# Antibody variants against a helix and loop of Cysteiniphilum arsenate reductase

The antibody Fv in this study covered the end of a helix on Cysteiniphilum arsenate reductase, the loop and strand that follow it, and the nearby C-terminus. This surface mixes exposed amides and carboxylates with a small hydrophobic patch.

Target sequence: MYRLYHNPRCSKSRAAFEFLTQNNYDVEVIEYLNTPLSQADILRISEKLTVAKHMLIRSGDDDFKALNINDVEKLSDSEIAEILVKTPKLMQRPILETTAKAAIARPLEDMIAILE

Starting Fv: VH: QVQLVQSGAEVVKPGASVKVSCKASGYTFTNYKIHWVRQAPGQGLEWIGSIMTALSKTNYAQKFQGRATLTVDTSISTAYMELSRLRSDDTAVYYCTRFANPSSREKDVWGKGTTVTVSS VL: DIVMTQTPLSLSVTPGQPASISCKSSQSLVNSLGNNILSWYLQKPGQSPQSLIYKASNRDSGVPDRFSGSGSGTDFTLKISRVEAEDVGVYYCGQSLKRTVTFGSGTKVEIK

This is the structural model for those sequences.
Amino acid sequence: MYRLYHNPRCSKSRAAFEFLTQNNYDVEVIEYLNTPLSQADILRISEKLTVAKHMLIRSGDDDFKALNINDVEKLSDSEIAEILVKTPKLMQRPILETTAKAAIARPLEDMIAILE
Amino acid sequence: QVQLVQSGAEVVKPGASVKVSCKASGYTFTNYKIHWVRQAPGQGLEWIGSIMTALSKTNYAQKFQGRATLTVDTSISTAYMELSRLRSDDTAVYYCTRFANPSSREKDVWGKGTTVTVSS
Amino acid sequence: DIVMTQTPLSLSVTPGQPASISCKSSQSLVNSLGNNILSWYLQKPGQSPQSLIYKASNRDSGVPDRFSGSGSGTDFTLKISRVEAEDVGVYYCGQSLKRTVTFGSGTKVEIK
């Protein structure tokens, strides 16, 4: 099972999609800005990451900075999920989810490493 | 134009190894898997394995596990298939291929094949 | 390994008549998305194989509409509505459901 959390306007997200199709992976594409993720979805993805879970947040975005969170690294899994449910544009992309693992494809090599 | 150009015919003795090359051109080599398929005379297609060229990640048919080795040299866009401990029933045409990508309307690309003859 | 069984092993077809080829797999070829990961290939005399159908029923780019694929799960069919001289060759089904690929034994199509 492969799911790609995708923003077609993002060049890195398009590169991830192209790589998956070029290597013949059958992937479900989730345009999460159009089809919002639930808190359960975000928690499930977070549990599968091998990197720090706060990396799911685009912390350099002005809308995130406006939240005045002093240390993004101290956010709990549930706090990260609440932020991303309320403000989907703050979710980092692209994200590949497999049955067992998830990776943020920044760089693309992190996504490639979890492909079978 | 997308091409896969394979090395020339080989005649080898039983017990030896053979290494067939497959040079890609006309596309970004590291973006696609390379598959290897063989065909014995008068027989059907038999998949040997594949390599994800970006990380050299391989998968093999169980029959070839331990005898086939797939590698790549990304600096020259070339894939290799090595088959060891050859026997007469390894006599076949060996193809490299890049499978079709329907989402971008890309057709499959096949090499012309490399004939390997195992002869005592 | 998933075993692929093709029938018939050969067909002799009058030009302009239909042809039908069966492919059966030892396991379901349905993936987690509900797609049947079954392809059809043609190898014309003296040539490398070429893809015709992907995901059981979708024609690859440039494939004439006289070729159609159908079926699901373990039972699949390739039909040629009107066989032409250029359709002569050996047809293979192939599965790529997981990490490995297996092919059927092939069906030789000839013009009589």
């Amino acid at each position: 099972m492969y799911r790609l959390y995708h923003n077609p306007r993002c060049s890195k997200s398009r590169a991830a999609f192209e790589f998956l199709t070029q290597n013949n992976y059958d992937v479900e594409v989730i345009e999460y800005l159009n089809t919002p993720l639930s808190q359960a979805d975000i928690l499930r993805i977070s549990e599968k990451l091998t990197v720090a879970k706060h990396m799911l947040i685009r912390s350099g975005d002005d809308d995130f900075k406006a939240l005045n969170i002093n240390d993004v690294e101290k956010l709990s899994d549930s706090e990260i999920a609440e932020i991303l449910v309320k403000t989907p544009k703050l979710m980092q992309r692209p994200i590949l989810e497999t049955t067992a693992k998830a990776a943020i494809a920044r760089p693309l090599e992190d996504m490639i490493a979890i492909l079978e | 134009q997308v091409q896969l150009v394979q090395s020339g015919a080989e005649v080898v003795k039983p017990g030896a190894s053979v290494k067939v090359s497959c040079k890609a051109s006309g596309y970004t080599f590291t973006n696609y898997k390379i598959h290897w398929v063989r065909q014995a005379p008068g027989q059907g297609l038999e998949w040997i394995g594949s390599i994800m060229t970006a990380l050299s990640k391989t998968n093999y048919a169980q029959k070839f596990q331990g005898r086939a080795t797939l590698t790549v040299d990304t600096s020259i866009s070339t894939a290799y298939m090595e088959l060891s401990r050859l026997r007469s029933d390894d006599t076949a045409v060996y193809y490299c291929t890049r499978f079709a990508n329907p989402s971008s309307r890309e057709k499959d690309v096949w090499g012309k094949g490399t004939t390997v003859t195992v002869s005592s | 390994d998933i075993v692929m069984t093709q029938t018939p092993l050969s067909l002799s077809v009058t030009p302009g008549q239909p042809a039908s080829i069966s492919c059966k797999s030892s396991q379901s070829l349905v993936n987690s998305l509900g797609n049947n990961i079954l392809s059809w290939y043609l190898q014309k005399p003296g040539q490398s194989p070429q893809s015709l159908i992907y995901k059981a029923s979708n024609r690859d780019s440039g494939v004439p509409d006289r070729f159609s694929g159908s079926g699901s799960g373990t039972d699949f069919t390739l039909k040629i509505s009107r066989v032409e001289a250029e359709d002569v060759g050996v047809y293979y089904c192939g599965q790529s459901l997981k990490r490995t690929v297996t092919f059927g034994s092939g069906t030789k199509v000839e013009i009589k």

Every structure and binding effect described here was computed, and none was measured. Antibody residues carry HC or LC for the heavy or light chain and are numbered sequentially along each chain; residues without a prefix belong to the target.

In the starting model, CDR-H1 and CDR-H3 met the target around Thr21, Gln22, Asn23 and Asn24. CDR-H2 covered Phe19, Tyr25, Ile112 and Leu115, while CDR-L1 gathered around Asp26. Each variant was built on the best design so far, called the working design, and compared with it.

## 1. HC Y32P/F99W and LC N31F

Combining HC Y32P/F99W with LC N31F was predicted to be strongly deleterious. HC Tyr32 had lain against Gln22 and hydrogen-bonded to it, LC Asn31 had bonded to Asp26, and HC Phe99 had only grazed Asn24. Proline and phenylalanine side chains cannot replace those bonds, and tryptophan adds bulk. The variant had no reliable pose, and the damage could not be assigned to any one mutation.

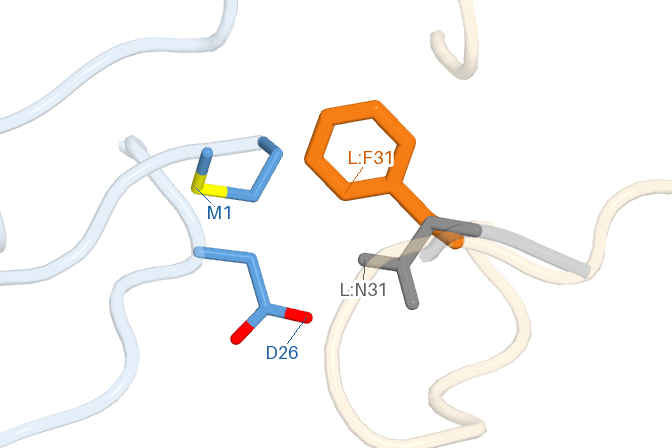
LC N31F laid onto the earlier pose, with the old side chain in gray, the new one in orange, and target Met1 and Asp26 in blue. These views use one predicted model apiece and draw its polar contacts as dashes; a bond that most other predictions lack is treated as absent in the text.

## 2. HC N101G

Predicted affinity fell sharply with HC N101G. The asparagine had rested on Thr21 and Gln22 at the end of the helix, whereas the glycine variant could not be placed with confidence. Removing the side chain probably cost that packing and may also have loosened CDR-H3.

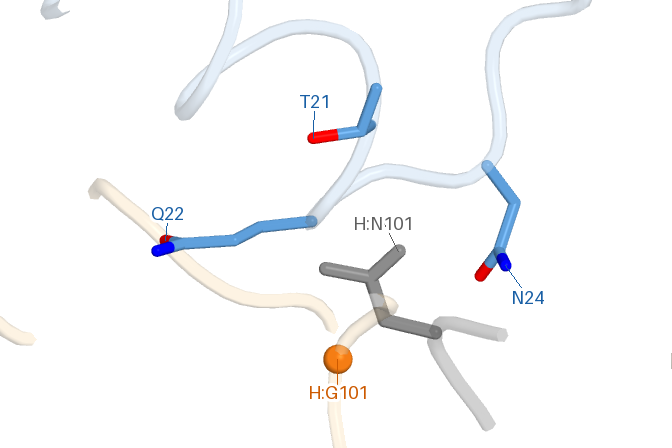
HC N101G beside target Thr21, Gln22 and Asn24.

## 3. HC A100K

HC A100K made the Fv less likely to bind, by the model. HC Ala100 had hydrogen-bonded to Asn24 through its backbone, as lysine could in principle also do. A long, charged side chain may have disturbed the loop, but there was no dependable complex in which to check this.

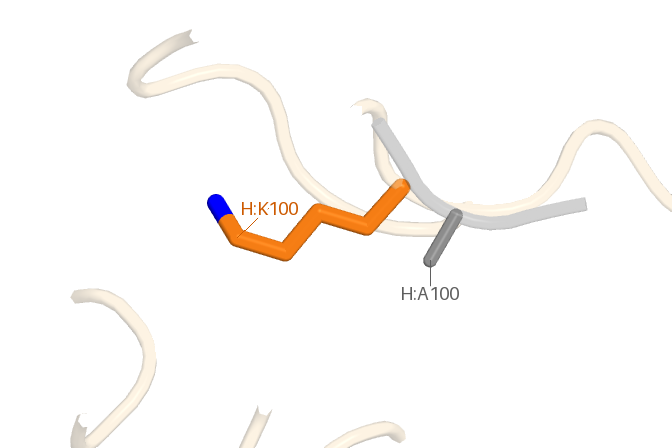
HC A100K, with no target residue near enough to be drawn.

## 4. LC N31L

LC N31L was predicted to be highly deleterious. The asparagine had hydrogen-bonded to Asp26, and with leucine the binding geometry became uncertain. The two side chains are similar in size, so a nonpolar group facing a carboxylate was the likelier problem, consistent with the phenylalanine in variant 1.

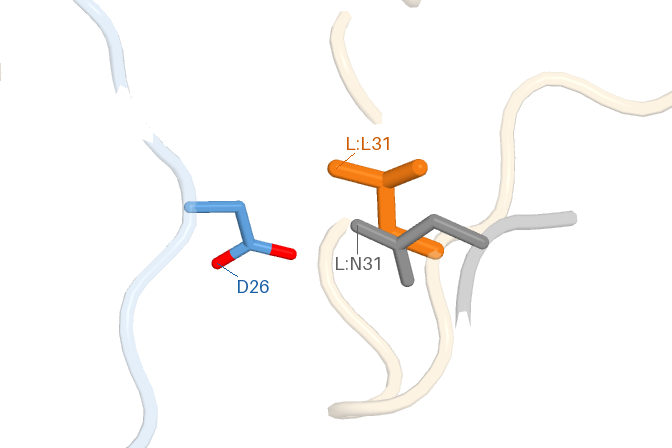
LC N31L next to target Asp26.

## 5. HC L55E and LC L33S

Pairing HC L55E with LC L33S lowered predicted affinity. HC Leu55 had touched Ile112, and LC Leu33 had lain along Asp26, Val27 and Glu28. No trustworthy pose emerged. Either a charge beside the hydrophobic Ile112 or the loss of light-chain packing could have been responsible.

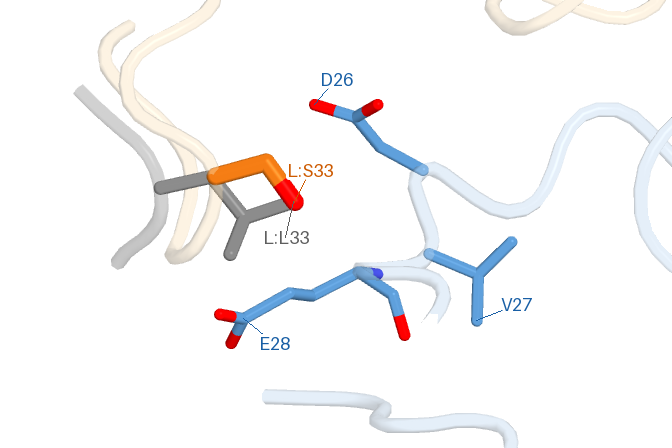
LC L33S superimposed on the earlier pose, with target Asp26, Val27 and Glu28.

## 6. HC F99Y

With HC F99Y, the model judged binding much less likely. HC Phe99 had made only glancing contact with Asn24, and the variant could not be positioned reliably, so the contacts did not explain the loss. One possibility is that the base of CDR-H3 had no room for a hydroxyl, or for the earlier tryptophan.

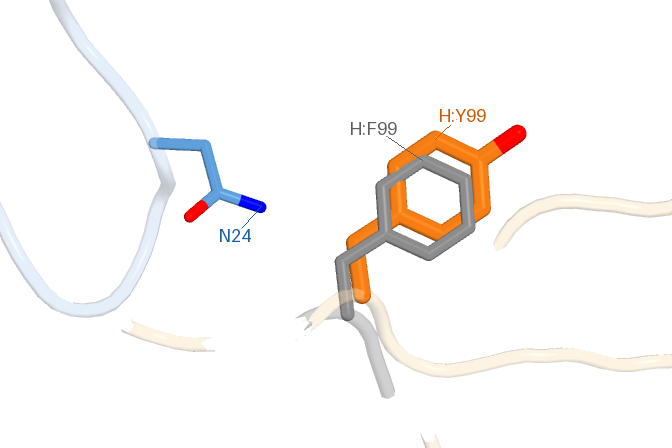
HC F99Y near target Asn24.

## 7. HC N31G and LC L33Y

HC N31G together with LC L33Y caused a large drop in predicted affinity. HC Asn31 had leaned on Gln22 while its backbone bonded to Asn23. Glycine may have made that backbone too mobile, or tyrosine may have crowded the stretch from Asp26 to Glu28 where LC Leu33 had sat. Without a credible pose, neither idea could be checked. The starting Fv remained the working design.

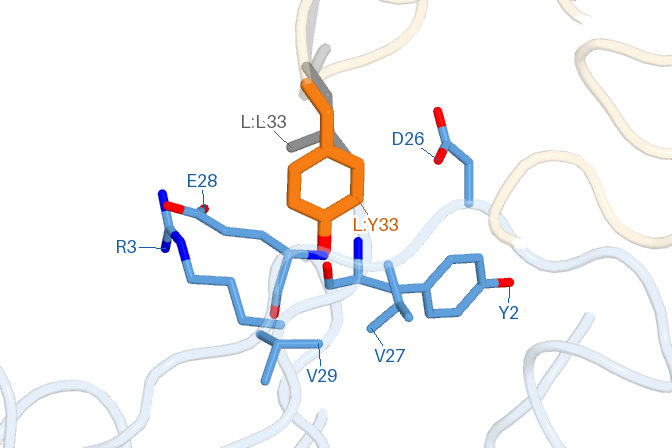
LC L33Y overlaid on the earlier pose, with target Tyr2, Arg3 and Asp26 through Val29.

## 8. HC K33R and LC T100S

HC K33R with LC T100S was predicted to be beneficial, and both mutations entered the working design. HC Lys33 had contacted Asn23 and Tyr25, with a backbone hydrogen bond to Asn23; arginine kept just the Asn23 packing. LC position 100 made no persistent target contact before or after.

The pose also shifted. HC Met52 reached Asn23, HC Asn101 bonded to Thr21, and HC Ser103 met Phe17. In exchange, HC Ala100 lost its bond to Asn24, and LC Asn31 and LC Leu33 let go of Asp26. Closer engagement of the helix may have outweighed those losses, though neither mutation could be credited alone.

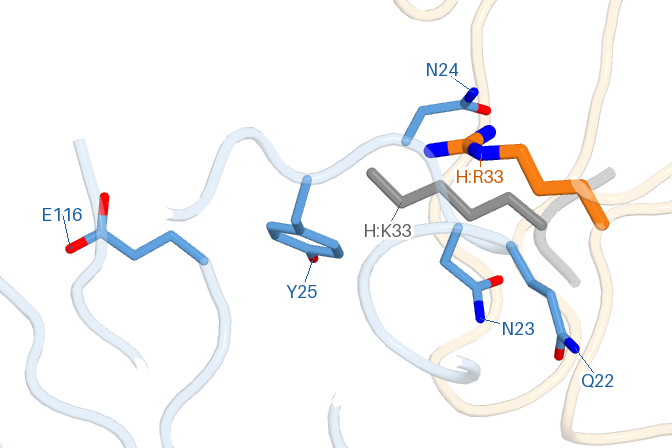
HC K33R with target Gln22, Asn23, Asn24, Tyr25 and Glu116.

## 9. HC Y32K/L55P and LC L33I

Predicted affinity fell when HC Y32K/L55P was combined with LC L33I. HC Lys32 gave up the tyrosine's bond and packing with Gln22 and merely brushed Asn23. HC Pro55 still touched Ile112, and LC Ile33 added Val29 to the Phe17 contact that leucine made in the shifted pose. HC Arg33 gained a bond to Tyr25, but HC Ala54 left Phe19 and HC Ser103 left Phe17. A weaker hold on the helix was a plausible cause.

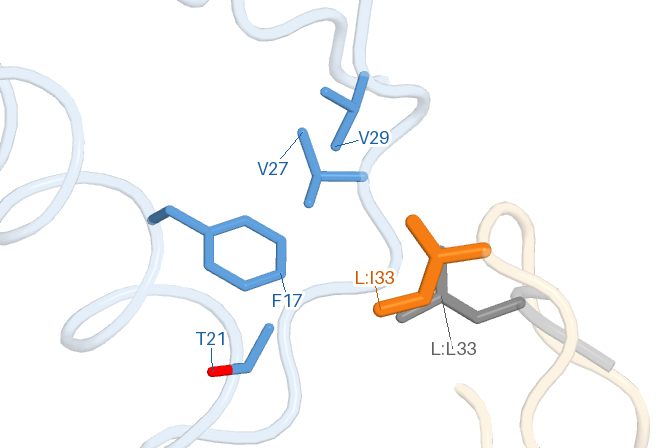
LC L33I among target Phe17, Thr21, Val27 and Val29.

## 10. HC T30K/R33F

The HC T30K/R33F variant was less likely to bind, by the model. HC position 30 hardly reached Phe19 with either side chain. HC Phe33 kept the Asn23 packing and added Tyr25 and a backbone bond to Asn23, but the Fv moved. HC Met52 traded Asn23 and Tyr25 for Ile112, and HC Ala54 lost Phe19. A new contact from HC Leu55 to Ala113 and the restored bond from LC Asn31 to Asp26 apparently did not compensate.

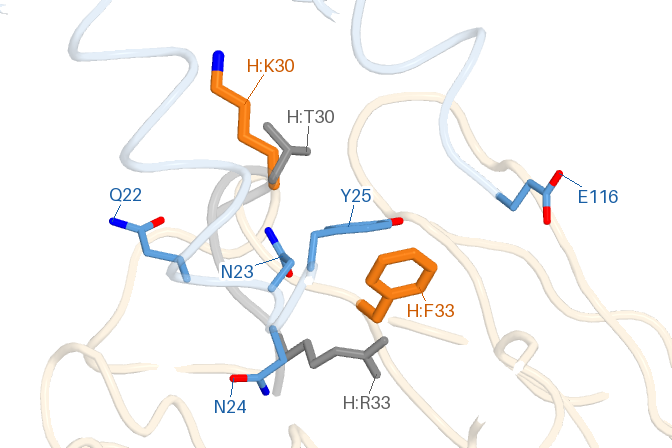
HC T30K/R33F with target Gln22 through Tyr25 and Glu116.

## 11. HC K57S/E106Y

HC K57S/E106Y was predicted to be deleterious. HC Lys57 had lain against the C-terminal Glu116 and bonded to its backbone, whereas serine made no lasting contact. HC Tyr106 reached Glu18, where the glutamate had only skimmed Gln22, and LC Leu33 picked up Asp26 and Val27. Losing a positive charge beside the acidic terminus may have outweighed the added packing, although the mutations were not tested separately.

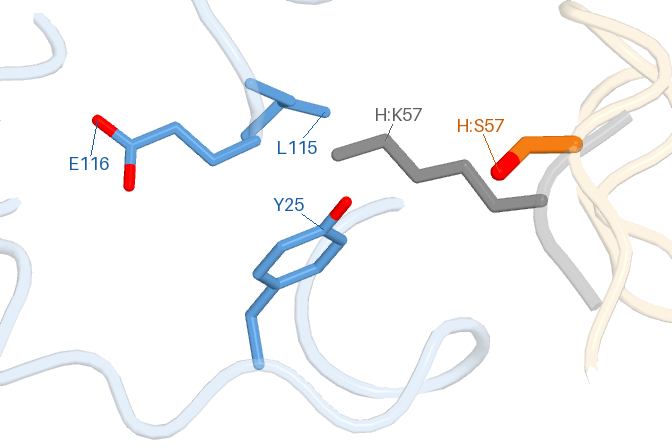
HC K57S near target Tyr25, Leu115 and Glu116.

## 12. HC N31D

Predicted affinity rose with HC N31D, which was carried forward. The asparagine had touched Phe19 and made a backbone hydrogen bond to Asn23. Aspartate gave up Phe19 but made backbone bonds to both Gln22 and Asn23. Elsewhere, HC Arg33 gained a bond to Tyr25 and HC Asn101 one to Glu18. Since the aspartate bonded through its main chain, the benefit probably came from better seating of the loop rather than direct charge pairing.

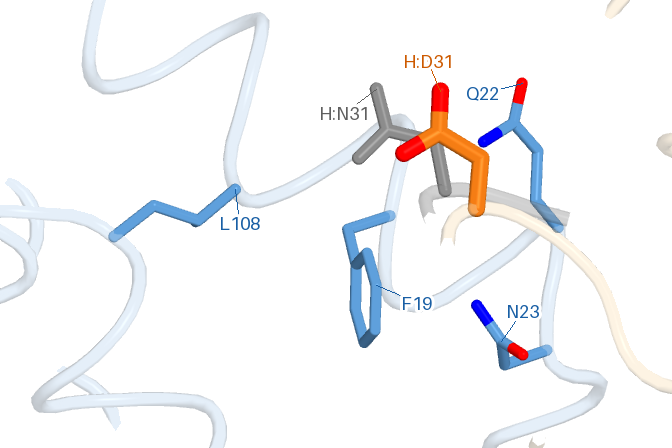
HC N31D with target Phe19, Gln22, Asn23 and Leu108.

## 13. HC M52L

HC M52L made binding more likely, by the model, and joined the working design. Methionine had covered Phe19, Asn23 and Tyr25; leucine kept Phe19 and Asn23 and exchanged Tyr25 for Leu115. HC Asn101 added a bond to Gln22, while HC Ser103 eased away from Phe17 and Thr21. The branched, less flexible leucine seems to have suited the hydrophobic patch between the helix and the C-terminal segment.

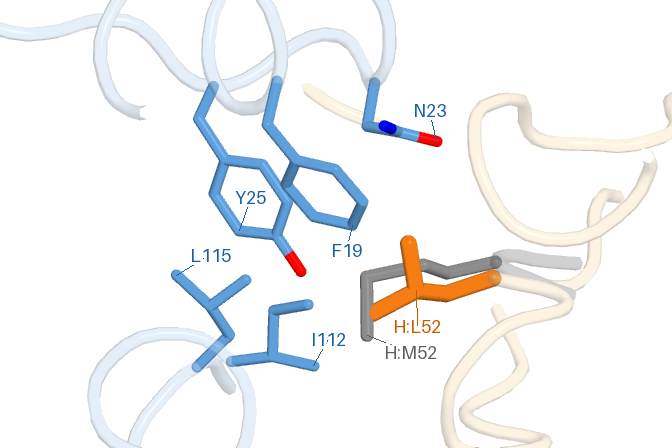
HC M52L among target Phe19, Asn23, Tyr25, Ile112 and Leu115.

## 14. HC L52P

A steep fall in predicted affinity followed HC L52P. The leucine had bridged Phe19, Asn23 and Leu115, and with proline the model found no convincing arrangement. Proline is nonpolar, but it has less reach and restricts the backbone, so it probably underfilled the patch or distorted CDR-H2. Leucine was retained.

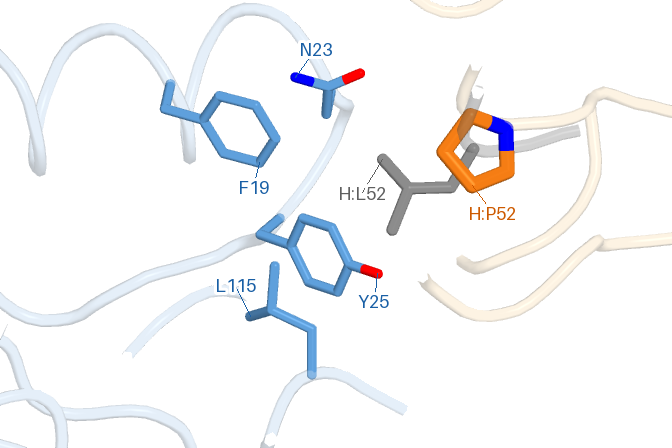
HC L52P placed on the earlier pose, with target Phe19, Asn23, Tyr25 and Leu115.

## 15. HC Y32F

HC Y32F was predicted to be neutral, and the working design kept its tyrosine. Phenylalanine still lay against Gln22 but could not hydrogen-bond to it, and HC Asn101 lost its bonds to Thr21 and the Glu18 backbone. The lack of a clear penalty suggested that the ring mattered more than the hydroxyl.

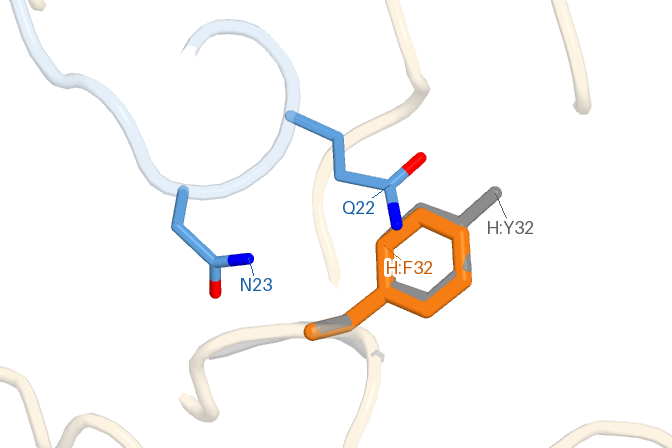
HC Y32F beside target Gln22 and Asn23.

## 16. HC S103D and LC L33N/R99L

HC S103D with LC L33N/R99L reduced predicted affinity. HC Asp103 settled against Phe17, which serine had only grazed. LC Asn33 lost the leucine's Phe17 contact but stayed on Val29 and bonded to the backbones of Val27 and Val29. LC Leu99 kept the arginine's contact with Asn24 but lost Tyr25. In addition, HC Leu55 left Ala113, and HC Asn101 lost its bonds to Gln22 and the Glu18 backbone. Offering Phe17 a carboxylate in place of a leucine may have contributed, though no single cause was isolated.

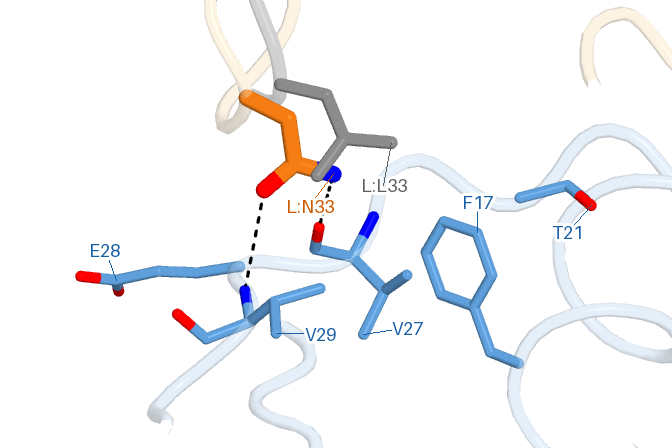
LC L33N with target Phe17, Thr21, Val27, Glu28 and Val29.

## 17. HC L55V/N101S and LC I37A

HC L55V/N101S with LC I37A was predicted to be beneficial, and all three mutations were kept. HC Val55 held Ile112 but no longer reached Ala113. HC Ser101 bonded to Glu18 and Gln22 and stayed packed against Gln22, giving up the asparagine's bond to Thr21. LC position 37 had no consistent target contact in either form. Meanwhile, HC Leu52 gained Tyr25, and HC Pro102 came to rest on Thr21 and Gln22. All three side chains became smaller, which together may have let the loops settle closer.

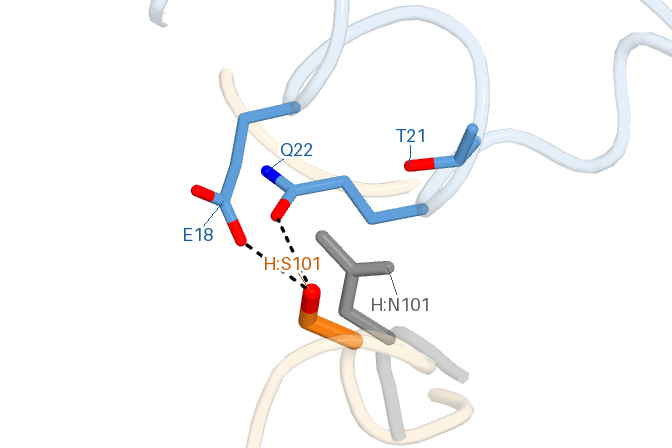
HC N101S beside target Glu18, Thr21 and Gln22.

## The resulting design

Variant 17 was the best design overall, with a predicted affinity far above that of the starting Fv. It carried HC N31D/K33R/M52L/L55V/N101S and LC I37A/T100S, and its interface was modelled with confidence.

Final Fv: VH: QVQLVQSGAEVVKPGASVKVSCKASGYTFTDYRIHWVRQAPGQGLEWIGSILTAVSKTNYAQKFQGRATLTVDTSISTAYMELSRLRSDDTAVYYCTRFASPSSREKDVWGKGTTVTVSS VL: DIVMTQTPLSLSVTPGQPASISCKSSQSLVNSLGNNALSWYLQKPGQSPQSLIYKASNRDSGVPDRFSGSGSGTDFTLKISRVEAEDVGVYYCGQSLKRSVTFGSGTKVEIK

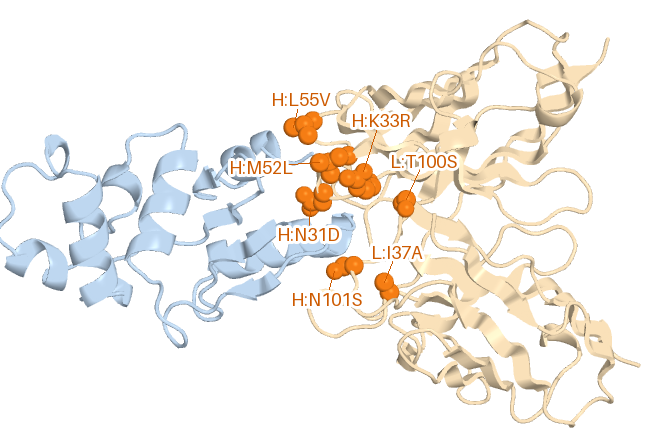
The whole final complex, with the target in pale blue, the Fv in pale orange, and side chains that differ from the start as orange spheres.

## What this target wants from a binder

The predictions favored a close, largely polar fit around the end of the helix. Aspartate at HC 31 supported backbone bonds to Gln22 and Asn23, an aromatic ring at HC 32 covered Gln22, and arginine at HC 33 engaged Asn23 and Tyr25. A small hydrogen-bonding side chain at HC 101, serine or asparagine, served Glu18 and Gln22.

On the hydrophobic surfaces, the model preferred aliphatic side chains: leucine at HC 52 against Phe19, Tyr25 and Leu115, valine or leucine at HC 55 against Ile112, and leucine at LC 33 against Phe17 and Val29. Basic and polar residues lined the acidic rim of the final complex. HC Lys57 and LC Arg99 lay against Glu116, while Asp26 took a salt bridge from LC Lys98 and hydrogen bonds from LC Ser32.

Among single mutations, the predictions argued against proline at HC 52, tyrosine at HC 99, lysine at HC 100, glycine at HC 101 and leucine at LC 31. Combined mutations gave less certain warnings against removing the ring at HC 32 or the lysine at HC 57, and against setting carboxylates on hydrophobic residues. Several variants gained contacts yet lost predicted affinity, so the model seemed to favor a new contact only when the rest of the interface stayed well seated.